The binder covers a patch of β-strands on its target, a VOC domain-containing protein. The patch includes an exposed strand edge and a mix of charged and nonpolar side chains.

Target sequence: MKEQWPDELPVAQVRIARPTDKLQEVERFYCEGVGLRKLGSFEDHNGYDGIMIGLPGFPYHLEFTQHEQGSPCPAPSKDNLLVLYIQDKQRISQVVQRLAQMGFPKVEPENPYWKAKAAVTVADPDGWRLVLMPTAGIS

Starting binder, an 82-residue miniprotein: SRVTPDSPAQARRYLDGAEVTVNDDGWVVVTGELPLEDDDVYAAFDKAQRIARVLADAWGLEVILDLKVNGERLRIDMYFEN

Predicted starting complex, target first:
């Protein structure tokens, strides 16, 4: 008897997009601070400026946009997380130190799971939280 | 792995009026206009990214495309791994 998975949704790419009123600070946080790569930007498209930030080794990216009339997006809770699994504690320590020097110190996670797993939590310029988790991840 | 006298012609295959320079960080900067029939910034980004990949691979260098698309500015940063 042959066991088969059901057909999966054929997702070709993932884009995670958020507005901000702090586009330059957000770029600085994720690129200079975290060490992600800027993929590009666009200006003045229907009133929006936008940046694309890559997620290394994955077919997806982050997008941040800022509207000329205003586009605030403070984090709705302290549990809205982006979790980066990085199997390199020294690289995590370097990122944490660099972010702290830039004015983004680590914060206490809401869920104690993260601290119990030796992950580090930081808040971006809009209060959205990034978790740096020192394992290979789930899949 | 370098810009040559043929680099502007290579870029102009894809980009109207393309000009090629090298910035202080050693990135190749290509300016020009991306021909696109639709006003779709994400389609423009995808097309520009593919062009940047072709040029970065051809030149062996990191490439910035600094483009006009339907009167709007679009930038691509394309990394090259040795």
């Amino acid at each position: 008897m042959k066991e088969q998975w059901p057909d999966e949704l054929p997702v070709a790419q993932v884009r995670i997009a958020r507005p901000t009123d702090k586009l330059q600070e957000v770029e600085r946080f994720y690129c200079e601070g975290v060490g992600l790569r800027k993929l590009g930007s666009f200006e003045d498209h229907n009133g929006y400026d936008g940046i694309m930030i890559g997620l290394p080794g994955f077919p997806y990216h982050l997008e941040f946009t800022q509207h000329e009339q205003g586009s605030p997006c403070p984090a709705p809770s302290k549990d809205n997380l982006l979790v980066l699994y990085i199997q390199d504690k020294q690289r995590i320590s370097q990122v944490v130190q660099r972010l702290a020097q830039m004015g983004f110190p680590k914060v206490e996670p809401e869920n104690p799971y993260w601290k119990a797993k030796a992950a580090v939590t930081v808040a971006d310029p809009d209060g959205w939280r990034l978790v740096l988790m020192p394992t290979a991840g789930i899949s | 792995s370098r810009v040559t006298p043929d680099s502007p012609a290579q870029a102009r295959r894809y980009l109207d009026g393309a000009e090629v320079t090298v910035n202080d960080d050693g990135w190749v900067v290509v300016t020009g206009e991306l021909p696109l029939e639709d006003d779709d910034v994400y389609a423009a980004f995808d097309k520009a990214q593919r062009i940047a990949r072709v040029l970065a691979d051809a030149w062996g260098l990191e490439v910035i495309l600094d483009l006009k698309v339907n009167g709007e500015r679009l930038r691509i940063d394309m990394y090259f791994e040795n």

The binder's fourth strand pairs with the target at Leu39, Ser41 and Glu43, and the loop after it reaches target Arg37. Its second helix rests on target Phe42, His45, Met52 and their neighbours. Every structure and binding effect here comes from a model, with nothing measured. Each round makes swaps in the best binder so far, called the template.

## Round 1

Does Tyr42Leu/Tyr79Glu/Glu81Val help or harm binding? It is predicted to do great harm, and no reliable complex emerges. In the template, Tyr42 packs against target Arg15, Met52 and Glu63 and hydrogen-bonds to Glu63, while Tyr79 and Glu81 hold target Arg37 by packing and a salt bridge. Leucine cannot make that hydrogen bond, nor valine the salt bridge, but the blame cannot be divided.

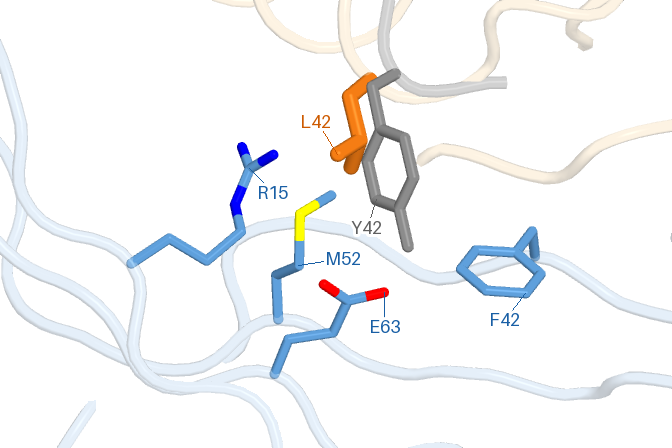
Tyr42Leu, with the old side chain gray, the new one orange, and target Arg15, Phe42, Met52 and Glu63 blue. The close-ups each come from a single predicted structure, whose polar contacts are dashed; the text goes by what most predictions agree on, which may be fewer bonds.

## Round 2

Should Tyr42Phe/Asp77Phe/Tyr79Trp go forward into affinity maturation? No, it looks set to undermine binding severely, and its position on the target becomes uncertain. Phe42 lacks the hydroxyl that reaches target Glu63. The other swaps add bulk where binder Asp77 lies against target Lys38 and Tyr79 against Arg37. Either lost polarity or crowding could be responsible.

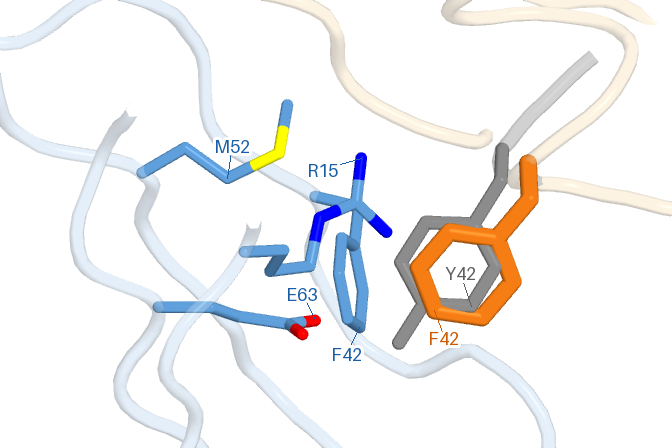
Tyr42Phe beside target Arg15, Phe42, Met52 and Glu63.

## Round 3

Is Tyr42Leu/Phe45Leu/Tyr79Ser at least as good as the template? No, it is predicted to fall far short, with no convincing placement. The template's Phe45 covers target Leu39, Gly40 and Met52. Shrinking it along with both tyrosines plausibly leaves too little surface to pack against the target.

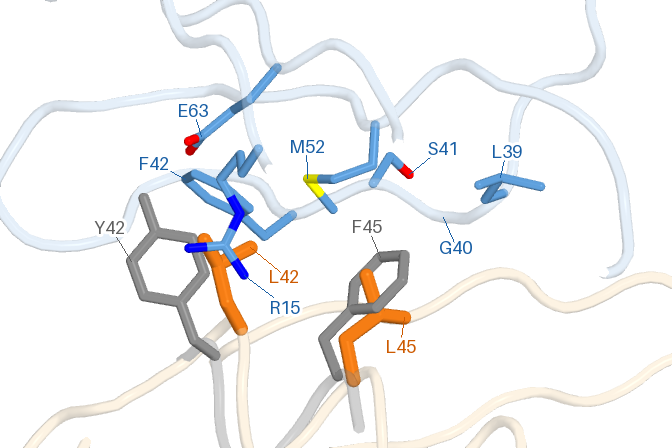
Tyr42Leu and Phe45Leu with target Arg15, Leu39, Gly40, Met52 and Glu63.

## Round 4

What is the likely effect of Asp66Tyr? A loss in predicted binding. Neither side chain, on the binder's third strand, keeps steady contact with the target. Target Leu39 loses its packing with binder Phe45 and gains packing with Asp77, which hints at an indirect shift but does not clearly explain the loss.

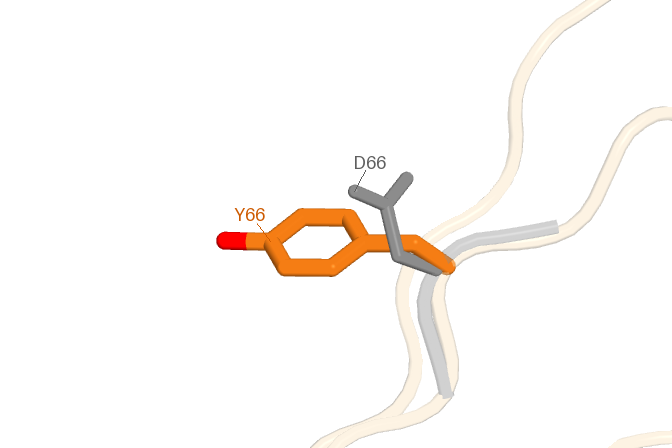
Asp66Tyr, with no target residue near enough to draw.

## Round 5

How is binding affected by Tyr42Ala/Arg75Met/Tyr79Arg? Very negatively, the model predicts, and it cannot settle on a complex. Met75 would remove a positive charge near target Lys38, but Arg79 adds one near target Arg37. Alanine also strips away the ring that binder Tyr42 lays against the target. Any benefit from one swap is hidden by the combination.

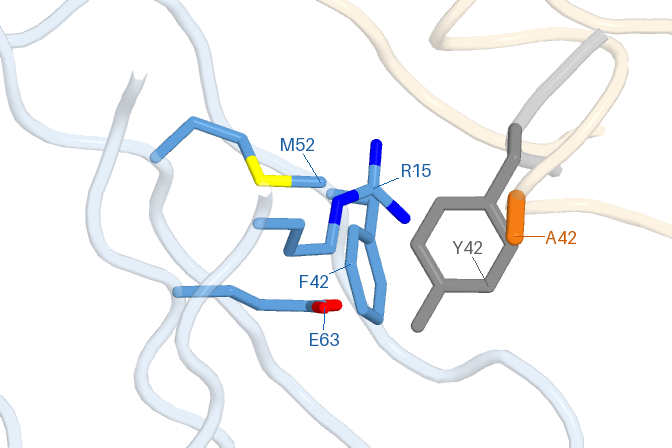
Tyr42Ala facing target Arg15, Phe42, Met52 and Glu63.

## Round 6

Is Arg73Phe/Ile76Thr/Glu81Lys a help or a harm? A major harm by prediction, leaving no trustworthy binding arrangement. Binder Arg73 pairs with target Glu43 through the backbone, and Ile76 only grazes target Leu39 and Gly40. Lys81 would turn the salt bridge with target Arg37 into a repulsion, a plausible cause that this variant does not isolate.

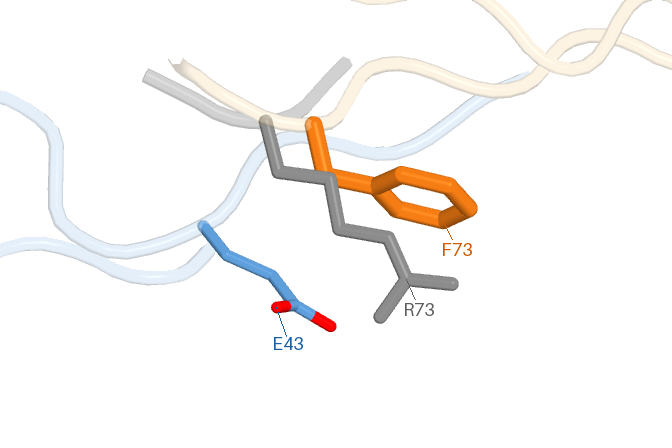
Arg73Phe next to target Glu43.

## Round 7

Does Val41Tyr/Tyr42Gln/Arg73Asn belong in affinity maturation? No, binding is expected to suffer badly, and the model cannot place the binder with confidence. Binder Val41 fits against target Phe42 and His45, where tyrosine may be too large. Gln42 gives up an aromatic ring, and Asn73 drops the positive charge beside target Glu43. Any of these might contribute.

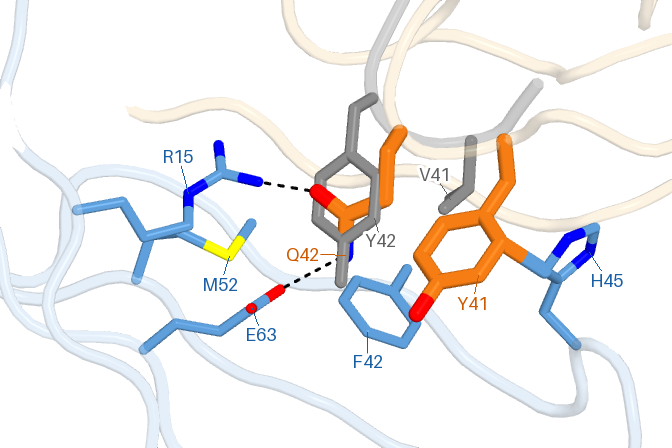
Val41Tyr and Tyr42Gln among target Arg15, Phe42, His45, Met52 and Glu63.

## Round 8

Does Arg73Glu clear the bar set by the template? No, it misses by a wide margin in the prediction, and this swap alone leaves no dependable complex. Binder Arg73 contacts target Glu43 through a backbone hydrogen bond, which glutamate could also make. The side chain therefore seems to matter, perhaps because a negative charge is repelled by Glu43 and nearby target Asp44.

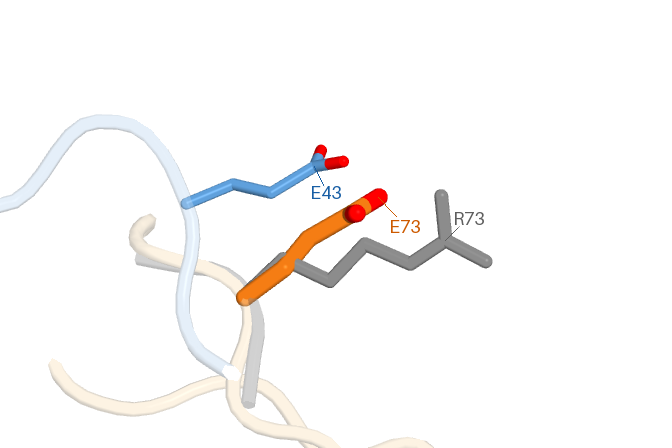
Arg73Glu alongside target Glu43.

## Round 9

What is Glu72Met likely to do? It gives a gain in predicted binding. Glu72, on the binder's fourth strand, both packs on target His45 and hydrogen-bonds to it, whereas methionine keeps only the packing. The hydrogen bond appears dispensable, and shedding a negative charge near target Glu43 and Asp44 may help. This variant becomes the template.

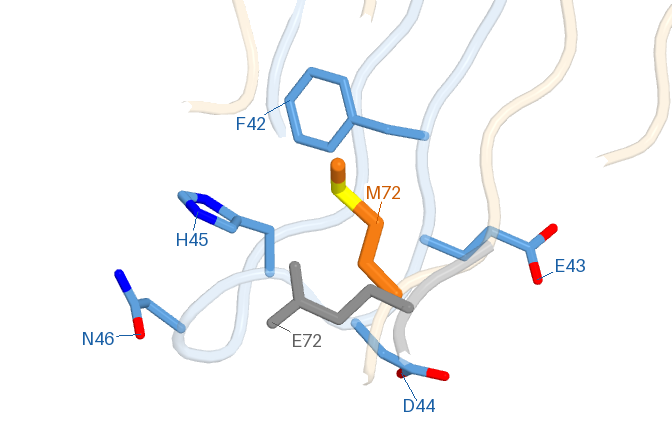
Glu72Met near target Phe42, Glu43, Asp44, His45 and Asn46.

## Round 10

How does binding respond to Ser1Gly? It hardly changes in the model. The binder's first residue makes no lasting target contact as either serine or glycine, so there is little to gain or lose. The template keeps Ser1.

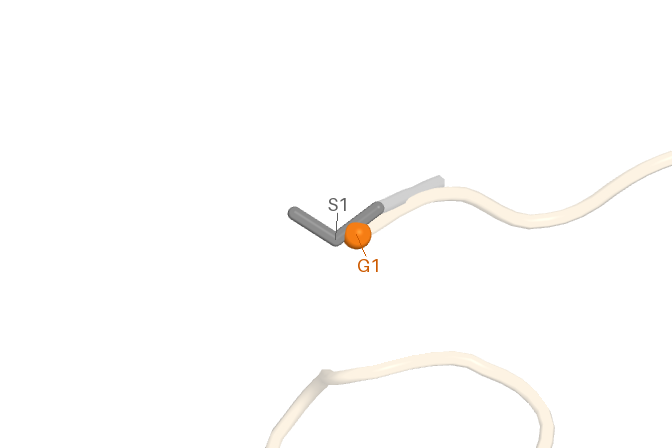
Ser1Gly, with no target residue within drawing range.

## Round 11

Does Asp39Asn/Arg75His/Glu81Tyr strengthen or weaken binding? It is predicted to weaken it drastically, with no credible fit to the target. In the template, Asp39 hydrogen-bonds from a loop to target His45, Arg75 pairs with the backbone of target Ser41, and Glu81 forms the salt bridge to target Arg37. Neutralizing both acids may be costly, though His75 could also play a part.

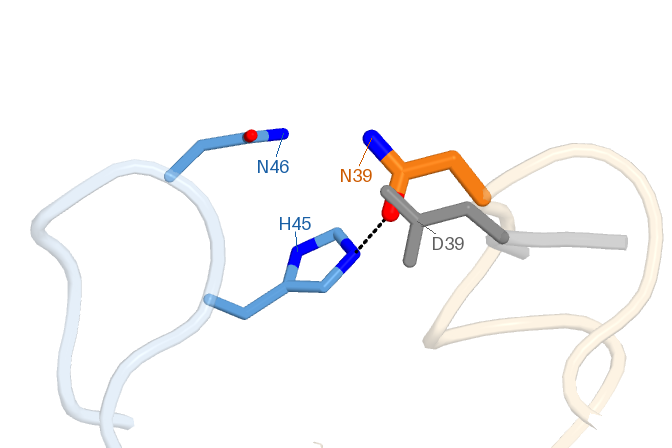
Asp39Asn by target His45 and Asn46.

## Round 12

Should Thr4Asp be included in affinity maturation? It is optional, since predicted binding stays about the same. This loop position near the start of the binder has no steady target contact before or after, so the added charge probably finds no partner there. The template is unchanged.

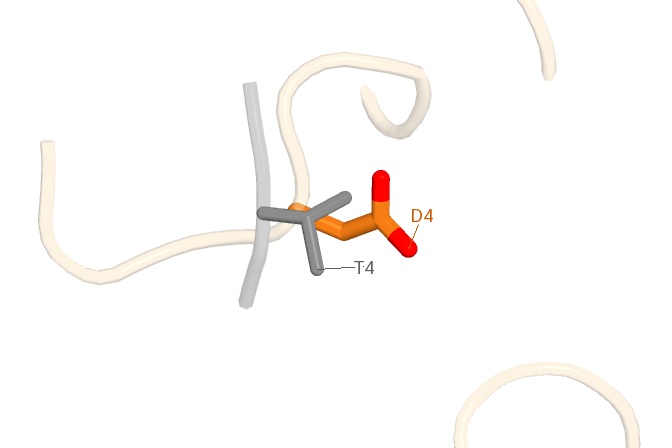
Thr4Asp, with no target residue close enough to show.

## Round 13

Does Val41Leu/Ala43Glu/Met72Tyr measure up to the template? Yes, and it is predicted to surpass it. Binder Leu41 packs on target Phe42 and His45 as valine did, and Tyr72 takes over methionine's packing on His45. Binder position 43, in the second helix, still makes no steady target contact. The larger side chains may cover His45 more fully, but no single swap can claim the gain. All three enter the template.

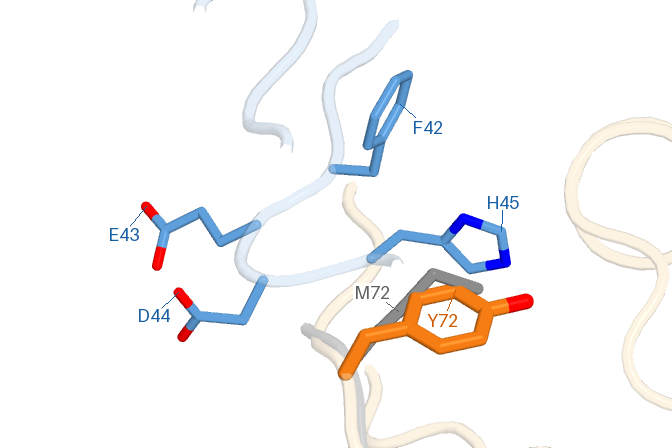
Met72Tyr with target Phe42, Glu43, Asp44 and His45.

## Round 14

What effect should be expected from Ala56Val/Asp77Glu/Tyr79Arg? A steep loss in predicted binding, with no well-defined complex. Binder Ala56 lies outside the interface. Glu77 lengthens the side chain against target Lys38, while Arg79 replaces the tyrosine that packs on target Arg37 and hydrogen-bonds to the Lys38 backbone. Crowding or charge repulsion could each disturb this end of the interface.

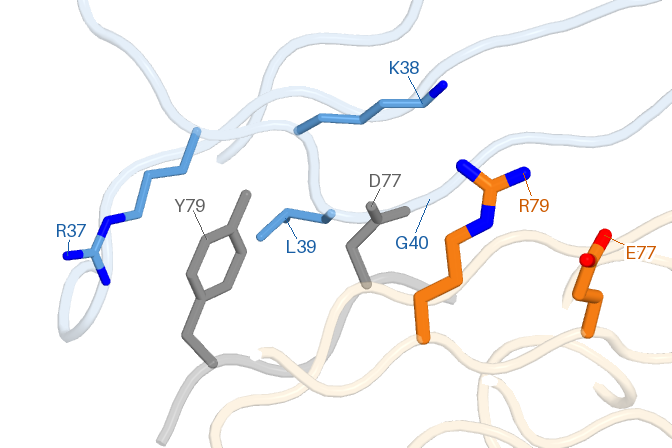
Asp77Glu and Tyr79Arg, laid onto the template's pose, with target Arg37, Lys38, Leu39 and Gly40.

## Round 15

How does Tyr72His/Arg73Lys/Ile76Val affect binding? Very negatively, according to the prediction. Binder His72 still packs on target His45 and adds packing and a hydrogen bond to the backbone at target Asp44. Lys73 keeps the strand pairing and now packs on target Glu43, while Val76, like isoleucine, only brushes the target. These contacts do not explain the drop, and they show that added contacts need not mean a better design.

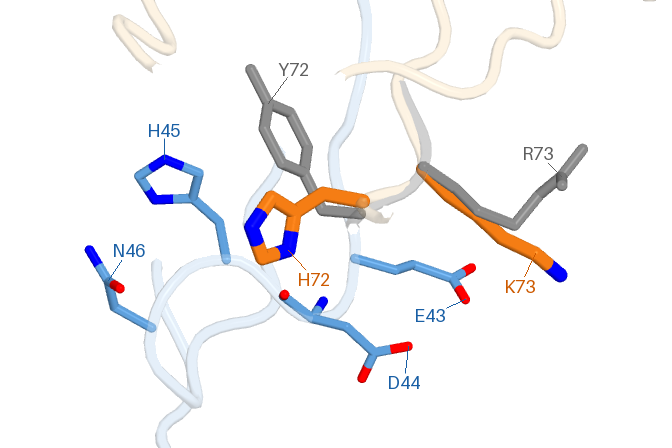
Tyr72His and Arg73Lys beside target Glu43, Asp44, His45 and Asn46.

## Round 16

Does Tyr72Leu/Arg75Asn/Glu81Asp aid or hurt binding? It is predicted to hurt it greatly. Binder Leu72 retains packing on target His45, and Asp81 retains the salt bridge to target Arg37. Asn75 keeps its backbone bond to target Ser41 while removing the like charge near Lys38. Every new side chain is smaller, which may loosen the fit, but the contacts reveal no clear cause.

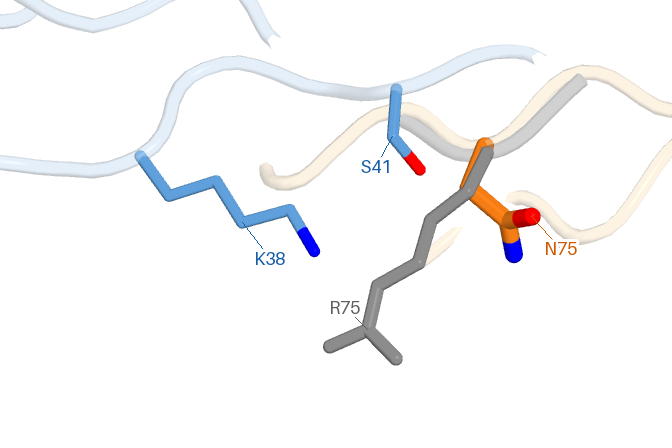
Arg75Asn near target Lys38 and Ser41.

## Round 17

Is Leu41Ser worth taking into affinity maturation? No, it sharply undermines predicted binding. Leucine packs on target Phe42 and His45, whereas serine scarcely reaches His45. Binder Tyr42 also loses its packing on target Arg15 and Met52 and its hydrogen bond to Glu63, and new packing between binder Asp77 and target Leu39 does not compensate. A suitably sized nonpolar side chain at 41 appears to seat the helix so that its neighbour can engage.

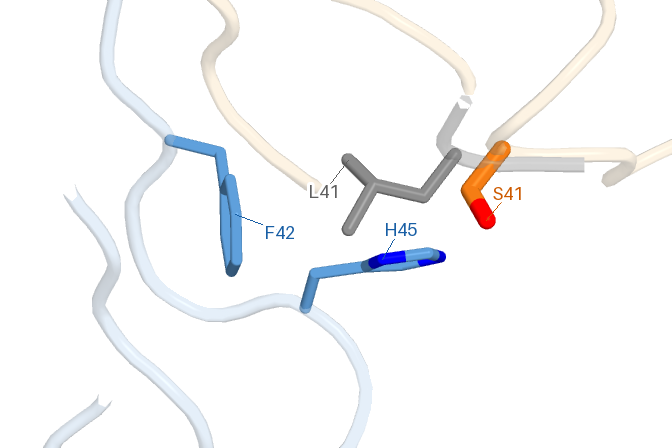
Leu41Ser facing target Phe42 and His45.

## Round 18

Can Asp77Glu match the template? No, it is predicted to fall far below it, and the binder no longer docks convincingly. Binder Asp77 packs on target Lys38 and pairs with the Leu39 backbone. Glutamate keeps the charge and adds just one methylene, suggesting a tight limit on length. This swap alone could account for the loss in round 14.

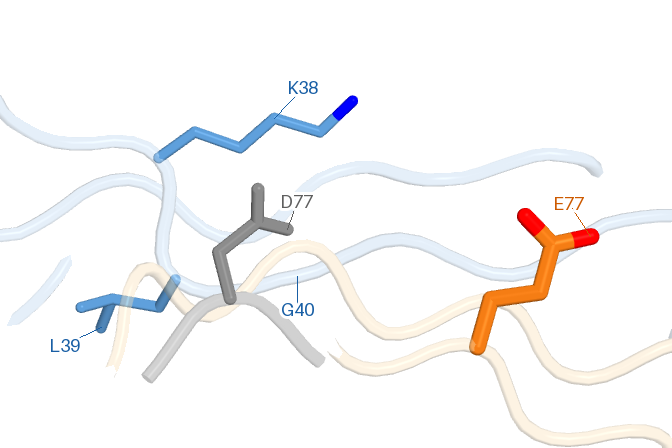
Asp77Glu, laid onto the template's pose, with target Lys38, Leu39 and Gly40.

## Round 19

What is the probable effect of Asp77Gln? A large loss in predicted binding, again without a reliable complex. Glutamine is about as long as glutamate but has no charge to attract target Lys38. Since both fare badly, as does the variant containing Phe77, aspartate's compact shape seems important beside the paired strands.

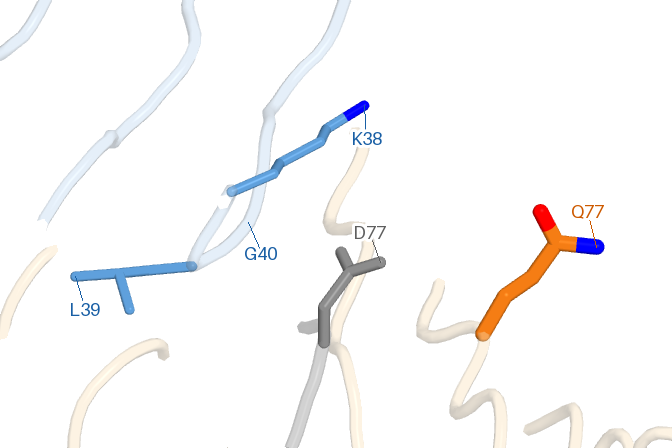
Asp77Gln, superimposed on the template's pose, by target Lys38, Leu39 and Gly40.

## What the target wants

The best design comes from round 13 and differs from the start by Val41Leu/Ala43Glu/Glu72Tyr. Its predicted binding is far better than the starting binder's, and its interface is modelled with confidence.

Final binder: SRVTPDSPAQARRYLDGAEVTVNDDGWVVVTGELPLEDDDLYEAFDKAQRIARVLADAWGLEVILDLKVNGYRLRIDMYFEN

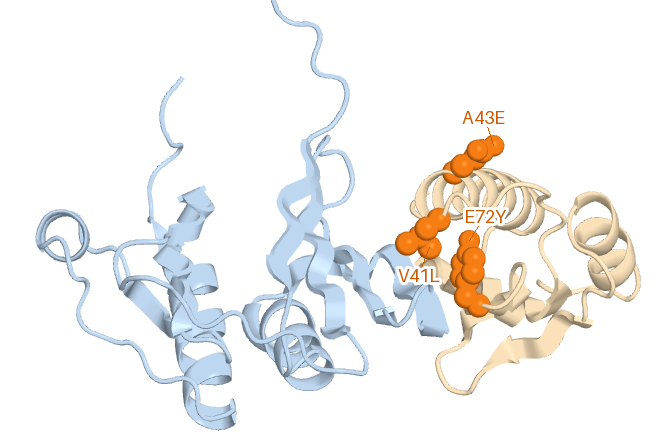
The final complex, with the target pale blue, the binder pale orange, and side chains that differ from the start as orange spheres.

On the binder's helix, the predictions favor a medium-sized nonpolar residue at 41, such as leucine, against target Phe42 and His45. They also favor keeping Tyr42, whose ring packs on the target and whose hydroxyl reaches Glu63, and Phe45 over target Gly40 and Met52.

Along the binder's strand, they favor a sizeable uncharged side chain at 72, methionine or tyrosine, over target His45. The backbones of Arg73, Arg75 and Asp77 pair with the target's strand edge, and the loop residues Tyr79 and Glu81 hold target Arg37. Binder positions 42, 45, 75, 79 and 81 change only in combination, so their individual requirements are less certain.

The clearest things to avoid, by these predictions, are a small polar residue at binder position 41, a negative charge at 73, a side chain longer than aspartate at 77, and tyrosine at 66, even though that position lies outside the interface.